Mutations in a nanobody against a Spiribacter AIG2-like protein

The binder covers a patch of short helix and neighboring loops on a gamma-glutamylcyclotransferase AIG2-like domain-containing protein from Spiribacter. The helix offers small, nonpolar side chains, while aromatic and acidic residues lie at its end and in the loops. All structures and effects described here are computed, not measured.

Target sequence: MKRIFVYGLLRPGFEGAGLLGDARPLGAATTSGLLYDLGGYPGLVPGAGVVHGEICAVDDTRLPALDAFEDYNPADPAGSLYIRTAMTAWLVASGEAIPVQAYRYNRPVPEHAWIPDGDYARYAAGRG

Starting nanobody: DVQLVESGGGLVQPGGSLRLSCAYSGSILLVRSVDWYRQAPGKERELVAGIRIGNRKRADSTNYADSVKGRFTISRDSAKNTVYLQMNSLKPEDTAVYYCNARAYTSGGLGDYWGQGTQVTVSS

Predicted complex (target, then binder):
């Protein structure tokens, strides 16, 4: 079992949500970083901000499909669009710090595309 | 359990056209790619065309064997879980059984799945 922090297209209601299937939810969470709109999908990068999402416990057998969806190649991280990276997330309900993995964006971001409140689900709903 | 079903084969005159379909279904998490292969009697199975399935982050990517470039077009309809091979300017040497092959992730990991094939015959 791996704990995955999902903040974008893997969240409920988005293109990749089905890949999580019957994953066990731990709940709404936040992590440290900055969120950018990359043209219909978001990217999490390092920085002094708050990003909103959920933590899900997934069976290890789902990781290859999740990696493929995020264009993460474990044999070539530098060439990957996203990298599955260890970080800390905090459960909203309890404040508990949870060691998680998340898909961090591995390309330069356009400065003007910053999402100030760090919540892609709210951001995407406002733009239709 | 993954199933691939080819359709659209038949008899056609030289210079004619056919459109093959490969419909895939089953317990699939993610389809990585779908390829069309063909096999003429007494010959080795050969790659004809392939499509790597994209998503909102990147477009589909296609490739073709040299012998079919400019004549065949691979495409897909994501709503129907179907990949198409549009075959134009058909020649007698295109006569073969055409198979679709999907590389797809299931709960068992990345797998390689084949259809039963559809016959294409180009004859005057």
């Amino acid at each position: 079992m791996k704990r995955i922090f999902v903040y974008g297209l893997l969240r409920p209601g988005f293109e990749g949500a089905g890949l999580l299937g019957d994953a066990r939810p731990l709940g709404a969470a936040t992590t440290s970083g900055l969120l950018y709109d990359l043209g219909g999908y978001p990217g999490l990068v390092p920085g002094a901000g708050v990003v909103h999402g959920e933590i899900c416990a997934v069976d290890d057998t789902r990781l290859p499909a999740l990696d493929a969806f995020e264009d993460y190649n474990p044999a070539d991280p530098a060439g990957s669009l996203y990298i599955r990276t260890a970080m800390t997330a905090w459960l909203v309900a309890s404040g508990e710090a949870i060691p998680v993995q998340a898909y961090r964006y591995n390309r330069p971001v356009p400065e003007h595309a910053w999402i100030p409140d760090g919540d892609y689900a709210r951001y995407a709903a406002g733009r239709g | 359990d993954v199933q691939l079903v080819e359709s659209g084969g038949g008899l056609v005159q030289p210079g004619g056209s056919l459109r093959l379909s490969c419909a895939y279904s089953g317990s699939i998490l993610l389809v990585r790619s779908v390829d069309w292969y063909r096999q003429a009697p007494g010959k080795e199975r050969e790659l004809v065309a392939g499509i790597r399935i994209g998503n909102r982050k990147r477009a589909d990517s296609t490739n073709y064997a040299d012998s079919v470039k400019g004549r065949f077009t691979i495409s897909r309809d994501s709503a129907k879980n179907t990949v198409y091979l549009q075959m134009n300017s058909l020649k007698p040497e295109d006569t073969a059984v055409y198979y679709c092959n999907a590389r797809a992730y299931t709960s068992g990991g990345l797998g390689d799945y084949w259809g039963q094939g559809t016959q294409v015959t180009v004859s005057s």

Numbering runs sequentially along each chain, without an antibody scheme. Mutations are always in the binder, at positions 29–32 in CDR1, 55–58 in CDR2 and 105–108 in CDR3. Each candidate is built from and compared with the working design, the best so far.

The first candidate is L29F/R32E/N55S/R56Y. Binder Leu29 rests on target Ala65, Arg32 has no stable contact, Asn55 hydrogen-bonds to the backbone of target Phe69, and Arg56 meets target Leu9 and Glu15. Predicted affinity increases, and this becomes the working design. Phe29 adds target Arg62, while Tyr56 lies against target Leu9, Tyr41 and Phe69 and hydrogen-bonds to Glu70. The rings may bury enough surface to offset the lost Asn55 bond, though no mutation is isolated.

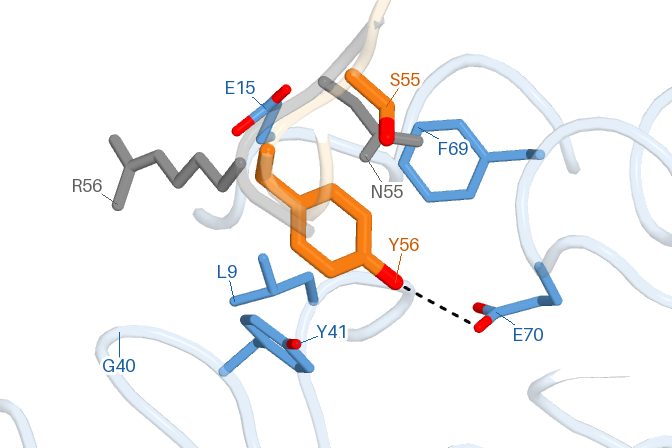
R56Y and N55S near target Leu9, Glu15, Tyr41, Phe69 and Glu70, with old side chains gray, new ones orange and target residues blue. Dashes in these pictures mark polar contacts in a single prediction; the text counts only contacts that most of the models share.

In L30M/S55K/Y56N/S107E, the outgoing Leu30 touches target Leu19, Ala65, Ala68 and Phe69, and Tyr56 holds the contacts just described. Ser55 has no stable partner, and Ser107 grazes target Thr61. The model suggests a far weaker binder and finds no reliable pose. Disturbing two nonpolar contact sites together is a plausible cause.

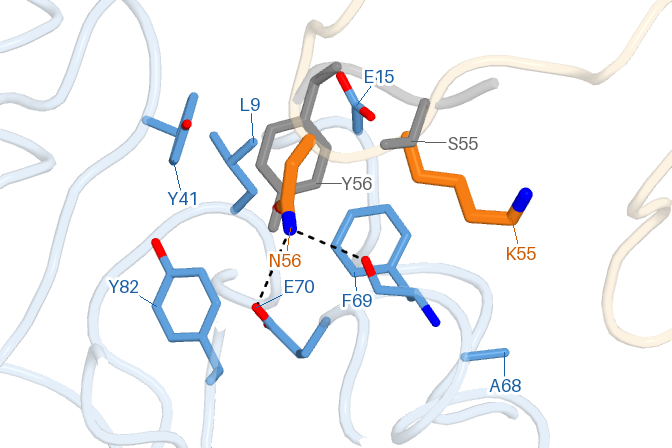
Y56N and S55K near target Leu9, Tyr41, Phe69 and Glu70.

F29E/K57Y replaces the ring on target Arg62 and Ala65, along with a lysine that touches target Tyr41, Leu81 and Tyr82, bonds to the backbone of Phe69 and Glu70, and forms salt bridges with Glu70 and Asp71. The predicted effect is strongly unfavorable, with no dependable placement. Glutamate may suit the alanine surface poorly, and tyrosine cannot form salt bridges.

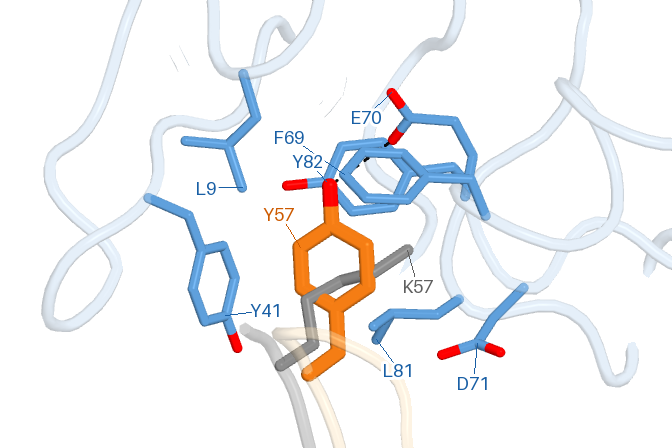
K57Y near target Tyr41, Glu70, Asp71, Leu81 and Tyr82.

Y56D/Y105F alters two binder tyrosines: Tyr56, bonded to target Glu70, and Tyr105, lying over target Pro64, Ala65 and Ala68. Computed affinity falls sharply, and the pose becomes uncertain. Aspartate would bring negative charge close to target Glu15 and Glu70, although the missing Tyr105 hydroxyl may also matter.

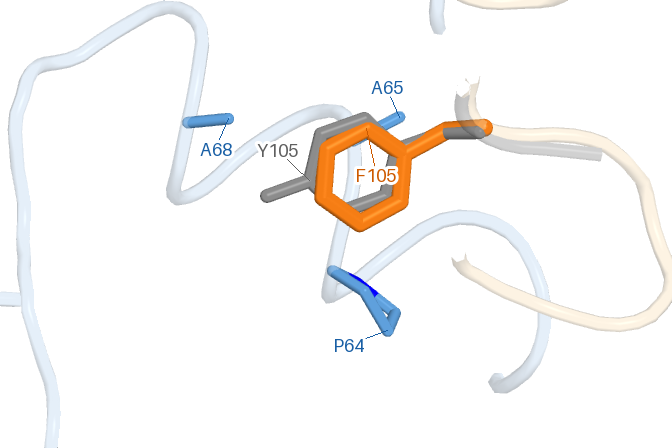
Y105F overlaid on the earlier pose, with target Pro64, Ala65 and Ala68.

Y105F/S107N pairs that same change over the helix with one at the serine skimming target Thr61. The binder is expected to be less potent. Phe105 keeps all three helix partners and Asn107 still only brushes Thr61, so the contacts do not explain the decline.

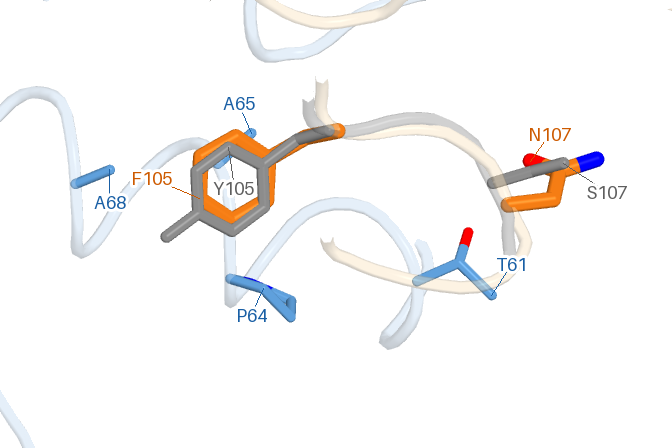
Y105F and S107N near target Thr61, Pro64, Ala65 and Ala68.

Y56K/G108S exchanges the ring against target Leu9, Tyr41 and Phe69, plus a glycine without stable contacts. The modelled effect on binding is favorable, and both mutations enter the working design. Lys56 meets target Glu15 and hydrogen-bonds to it through its own backbone. Binder Lys57 gains packing with target Phe69 but loses its Glu70 backbone bond and Asp71 salt bridge. Positive charge may suit this acidic area, or Ser108, which has no steady partner, may stiffen CDR3.

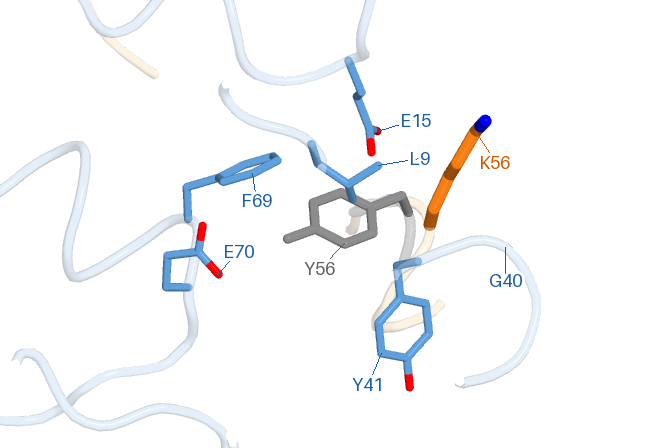
Y56K near target Leu9, Glu15, Tyr41, Phe69 and Glu70.

F29V/Y105F changes two rings on the target helix, one over Arg62 and Ala65 and the other over Pro64, Ala65 and Ala68. Predicted affinity drops steeply, and no credible complex emerges. Valine is probably too short to replace the Phe29 ring, and Y105F may add to the loss.

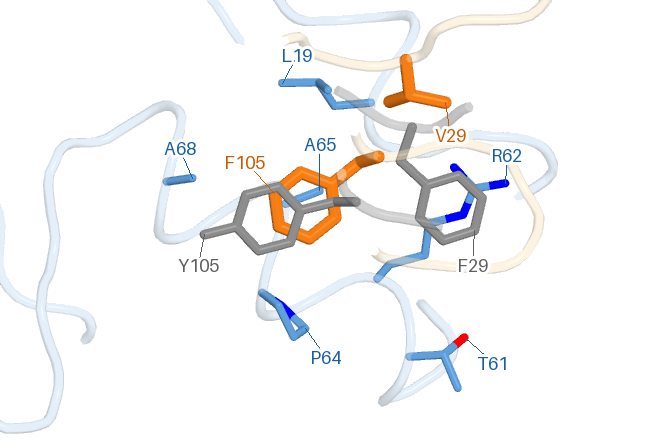
Y105F and F29V near target Arg62, Pro64, Ala65 and Ala68.

L30Y/R58Y/Y105V/S107N replaces Leu30 and Tyr105 on the target helix, Arg58 in a salt bridge with target Asp71, and Ser107 beside target Thr61. The model points to a much less potent binder with an unresolved pose. Crowding at position 30, reduced coverage at 105 and the lost charge could each contribute.

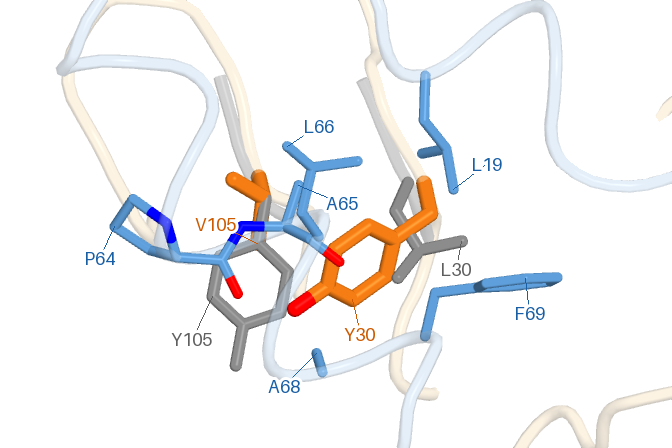
L30Y and Y105V overlaid on the earlier pose, with target Leu19, Pro64, Ala65, Ala68 and Phe69.

L30I/K56H changes the leucine between target Leu19 and Phe69 and the lysine at target Glu15. Its computed effect is highly unfavorable, leaving no trustworthy pose. Isoleucine branches nearer the backbone than leucine and may fit poorly, but histidine could equally be responsible.

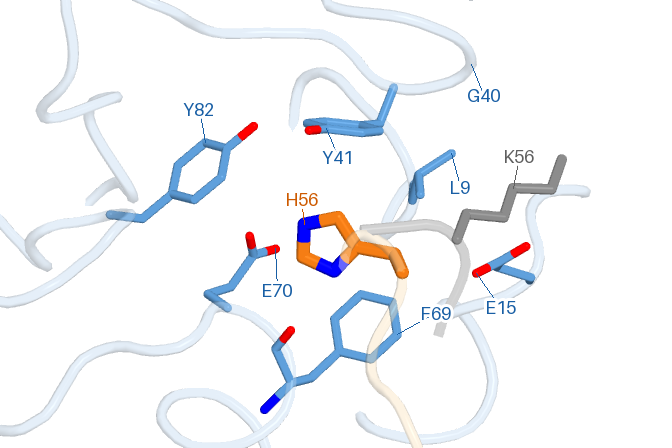
K56H near target Leu9, Glu15, Tyr41 and Glu70.

F29L/L30T/K57I/Y105E alters all three binder residues on target Ala65, together with the lysine paired with target Glu70. Modelled affinity decreases greatly, and the binder is not reliably placed. Smaller or more polar side chains probably cover the helix poorly, and isoleucine offers the carboxylate no partner.

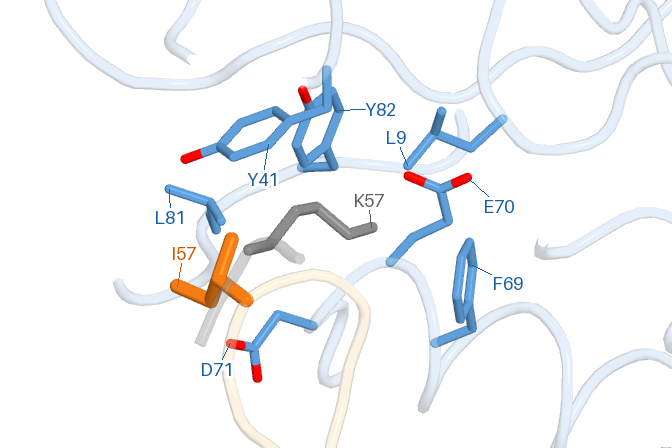
K57I near target Tyr41, Phe69, Glu70, Leu81 and Tyr82.

In K57L/S107L, the outgoing lysine lies among target Leu9, Tyr41, Phe69, Leu81 and Tyr82 while pairing with Glu70, and the serine just reaches target Thr61. Far weaker binding is expected, with no settled pose. Leucine could supply packing at 57 but no polar group, which may matter more than the peripheral change at 107.

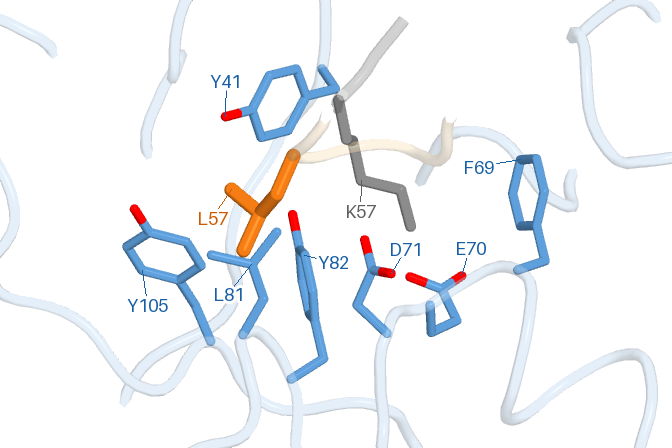
K57L overlaid on the earlier pose, with target Tyr41, Phe69, Glu70 and Tyr82.

K56Y/K57H replaces adjacent lysines, the first at target Glu15 and the second bonded to target Glu70 and the Phe69 backbone. The predicted effect is favorable, and the pair joins the working design. Tyr56 regains target Leu9, Tyr41, Phe69 and the Glu70 hydrogen bond, and adds Tyr82. His57 sits against target Tyr41, Asp71 and Leu81, while both it and binder Arg58 go without salt bridges. Since Tyr56 was earlier given up in a favorable step, its value may depend on having compact histidine beside it, or on Ser108.

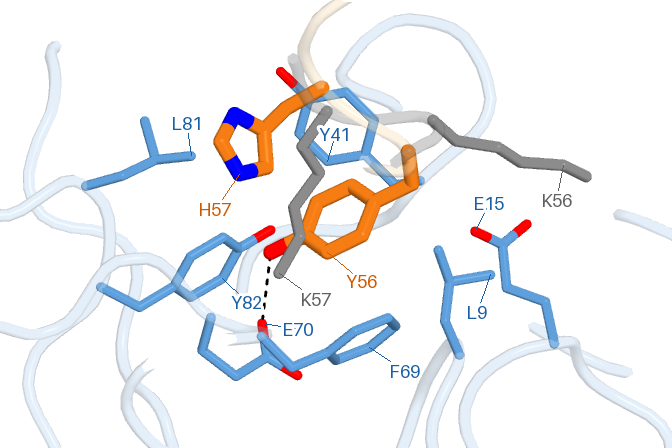
K57H and K56Y near target Leu9, Tyr41, Phe69, Glu70, Leu81 and Tyr82.

S55D/Y105A changes a serine in slight contact with target Phe69 and the ring covering target Pro64, Ala65 and Ala68. Computed affinity is much lower, and the pose is indeterminate. Alanine would leave that helix face exposed, and aspartate adds negative charge near an acidic region.

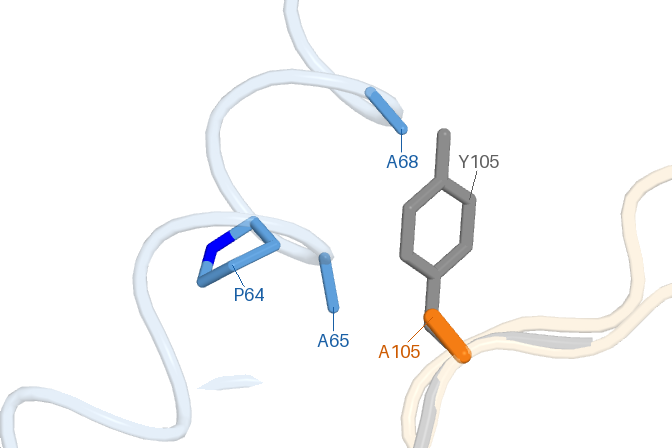
Y105A overlaid on the earlier pose, with target Pro64, Ala65 and Ala68.

F29Y/S55N/Y56L/H57K replaces Phe29 on target Arg62 and Ala65, Ser55 beside target Phe69, and the Tyr56–His57 pair around target Tyr41. The binder is predicted to be about equally potent, so the working design stands. Tyr29 adds a hydrogen bond to target Thr61, and Leu56 touches target Leu9 and Glu15. Asn55 and Lys57 bond to the target Phe69 backbone, and the salt bridges of Lys57 and Arg58 return. These gains may balance the lost Tyr56 contacts.

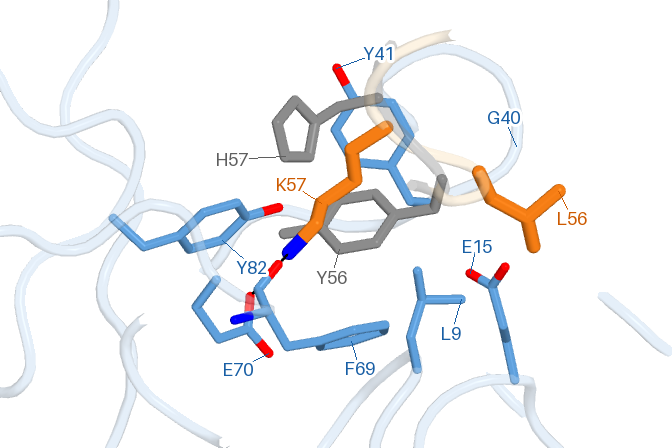
Y56L and H57K near target Leu9, Glu15, Tyr41, Glu70 and Tyr82.

F29W/S55A/Y56Q/T106K alters Phe29 on the helix, Tyr56 in the aromatic cluster, and Ser55 and Thr106, which lightly touch target Phe69 and Thr61 respectively. The modelled effect is strongly unfavorable, and no convincing pose forms. Tryptophan may be too bulky, or glutamine too polar for the site beside target Leu9.

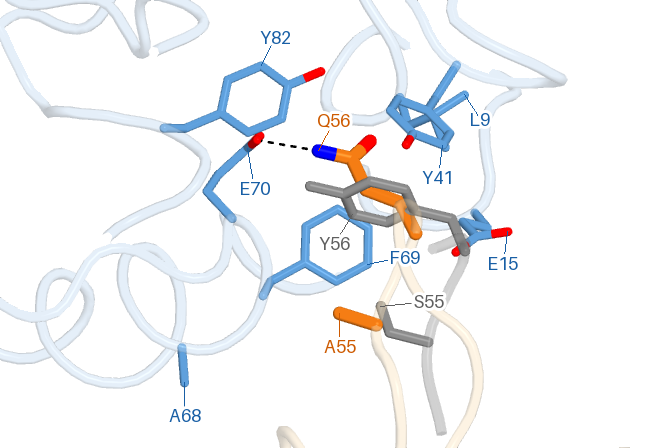
Y56Q and S55A near target Leu9, Tyr41, Phe69 and Glu70.

F29Y/Y56P changes the ring on target Arg62 and Ala65 and the ring bonded to target Glu70. Predicted affinity roughly matches the working design, which is kept. Tyr29 again bonds to target Thr61, and Pro56 touches target Leu9, Glu15 and Phe69. Binder His57 now hydrogen-bonds to target Asp71 and the Phe69 backbone, perhaps helping to compensate for the smaller residue at 56.

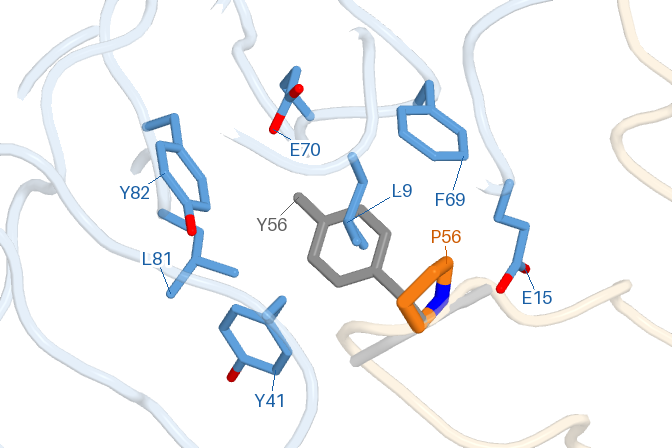
Y56P near target Leu9, Glu15, Tyr41 and Phe69.

F29L/S55N/Y56L/H57K revisits Phe29 on target Arg62 and Ala65 and the three CDR2 residues around target Phe69 and Tyr41. The model indicates a far less potent binder. CDR2 makes much the same contacts as in F29Y/S55N/Y56L/H57K, but Leu29 reaches only target Ala65. Those two candidates differ only at position 29, which isolates a large predicted advantage for tyrosine over leucine, probably from its reach to target Thr61 and Arg62.

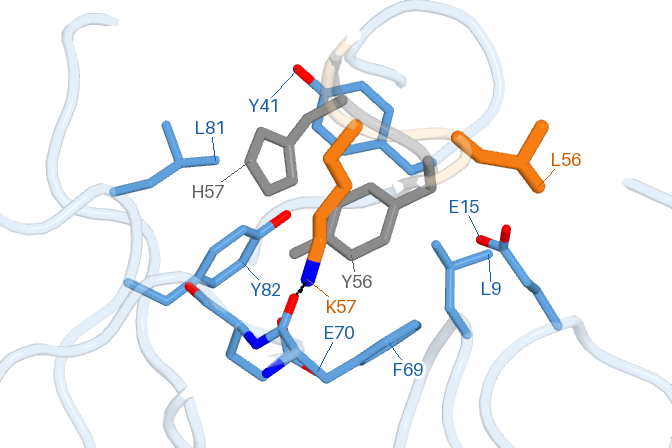
H57K and Y56L near target Leu9, Glu15, Tyr41, Glu70 and Tyr82.

E32N/S55N/Y56K/H57K changes Glu32, which has no stable contact, Ser55 at the edge of target Phe69, and the two rings flanking target Tyr41. The computed effect is unfavorable. Asn32 finds no partner, Asn55 bonds to the target Phe69 backbone, Lys56 returns to target Leu9 and Glu15, and Lys57 and Arg58 form salt bridges with target Glu70 and Asp71. These polar contacts apparently do not repay the lost ring packing, though an indirect effect of E32N is possible.

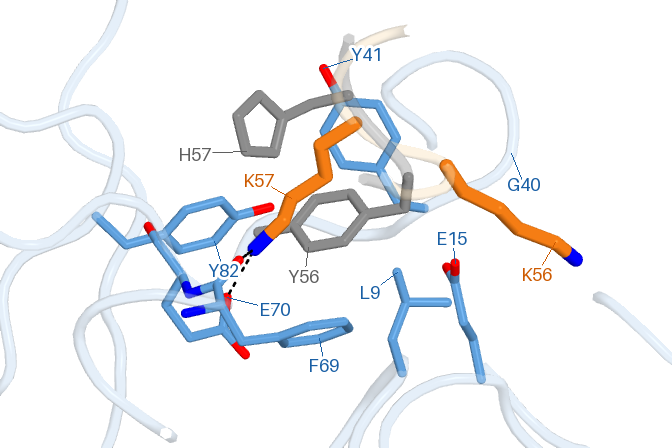
Y56K and H57K near target Leu9, Glu15, Tyr41, Glu70 and Tyr82.

The best design overall carries L29F/R32E/N55S/R56Y/K57H/G108S. It is predicted to bind far better than the starting nanobody, with moderate confidence in the interface.

Final nanobody: DVQLVESGGGLVQPGGSLRLSCAYSGSIFLVESVDWYRQAPGKERELVAGIRIGSYHRADSTNYADSVKGRFTISRDSAKNTVYLQMNSLKPEDTAVYYCNARAYTSSGLGDYWGQGTQVTVSS

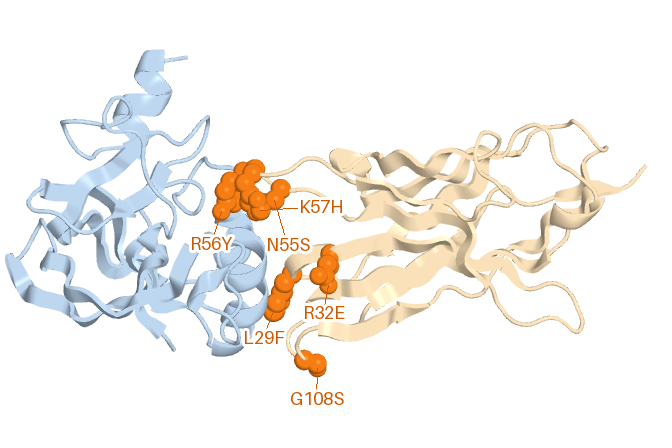
The final complex, with the target pale blue, the binder pale orange and side chains that differ from the start as orange spheres.

On the target helix, the predictions favor broad nonpolar coverage from binder positions 29, 30 and 105. Position 29 does best with phenylalanine or tyrosine, reaching target Arg62 as well as Ala65. Leu30 and Tyr105 are best retained, since every candidate changing either fares worse, although always alongside other mutations.

At the neighboring aromatic and acidic patch, the predictions favor Tyr56 with His57, combining ring packing with a hydrogen bond to target Glu70. Position 56 also accommodates lysine, leucine or proline in suitable company, while 57 appears to need lysine or histidine. Combinations to avoid include those with small residues on the helix, leucine, isoleucine or tyrosine at 57, or aspartate at 55 or 56. Additional salt bridges alone are no assurance of stronger predicted binding.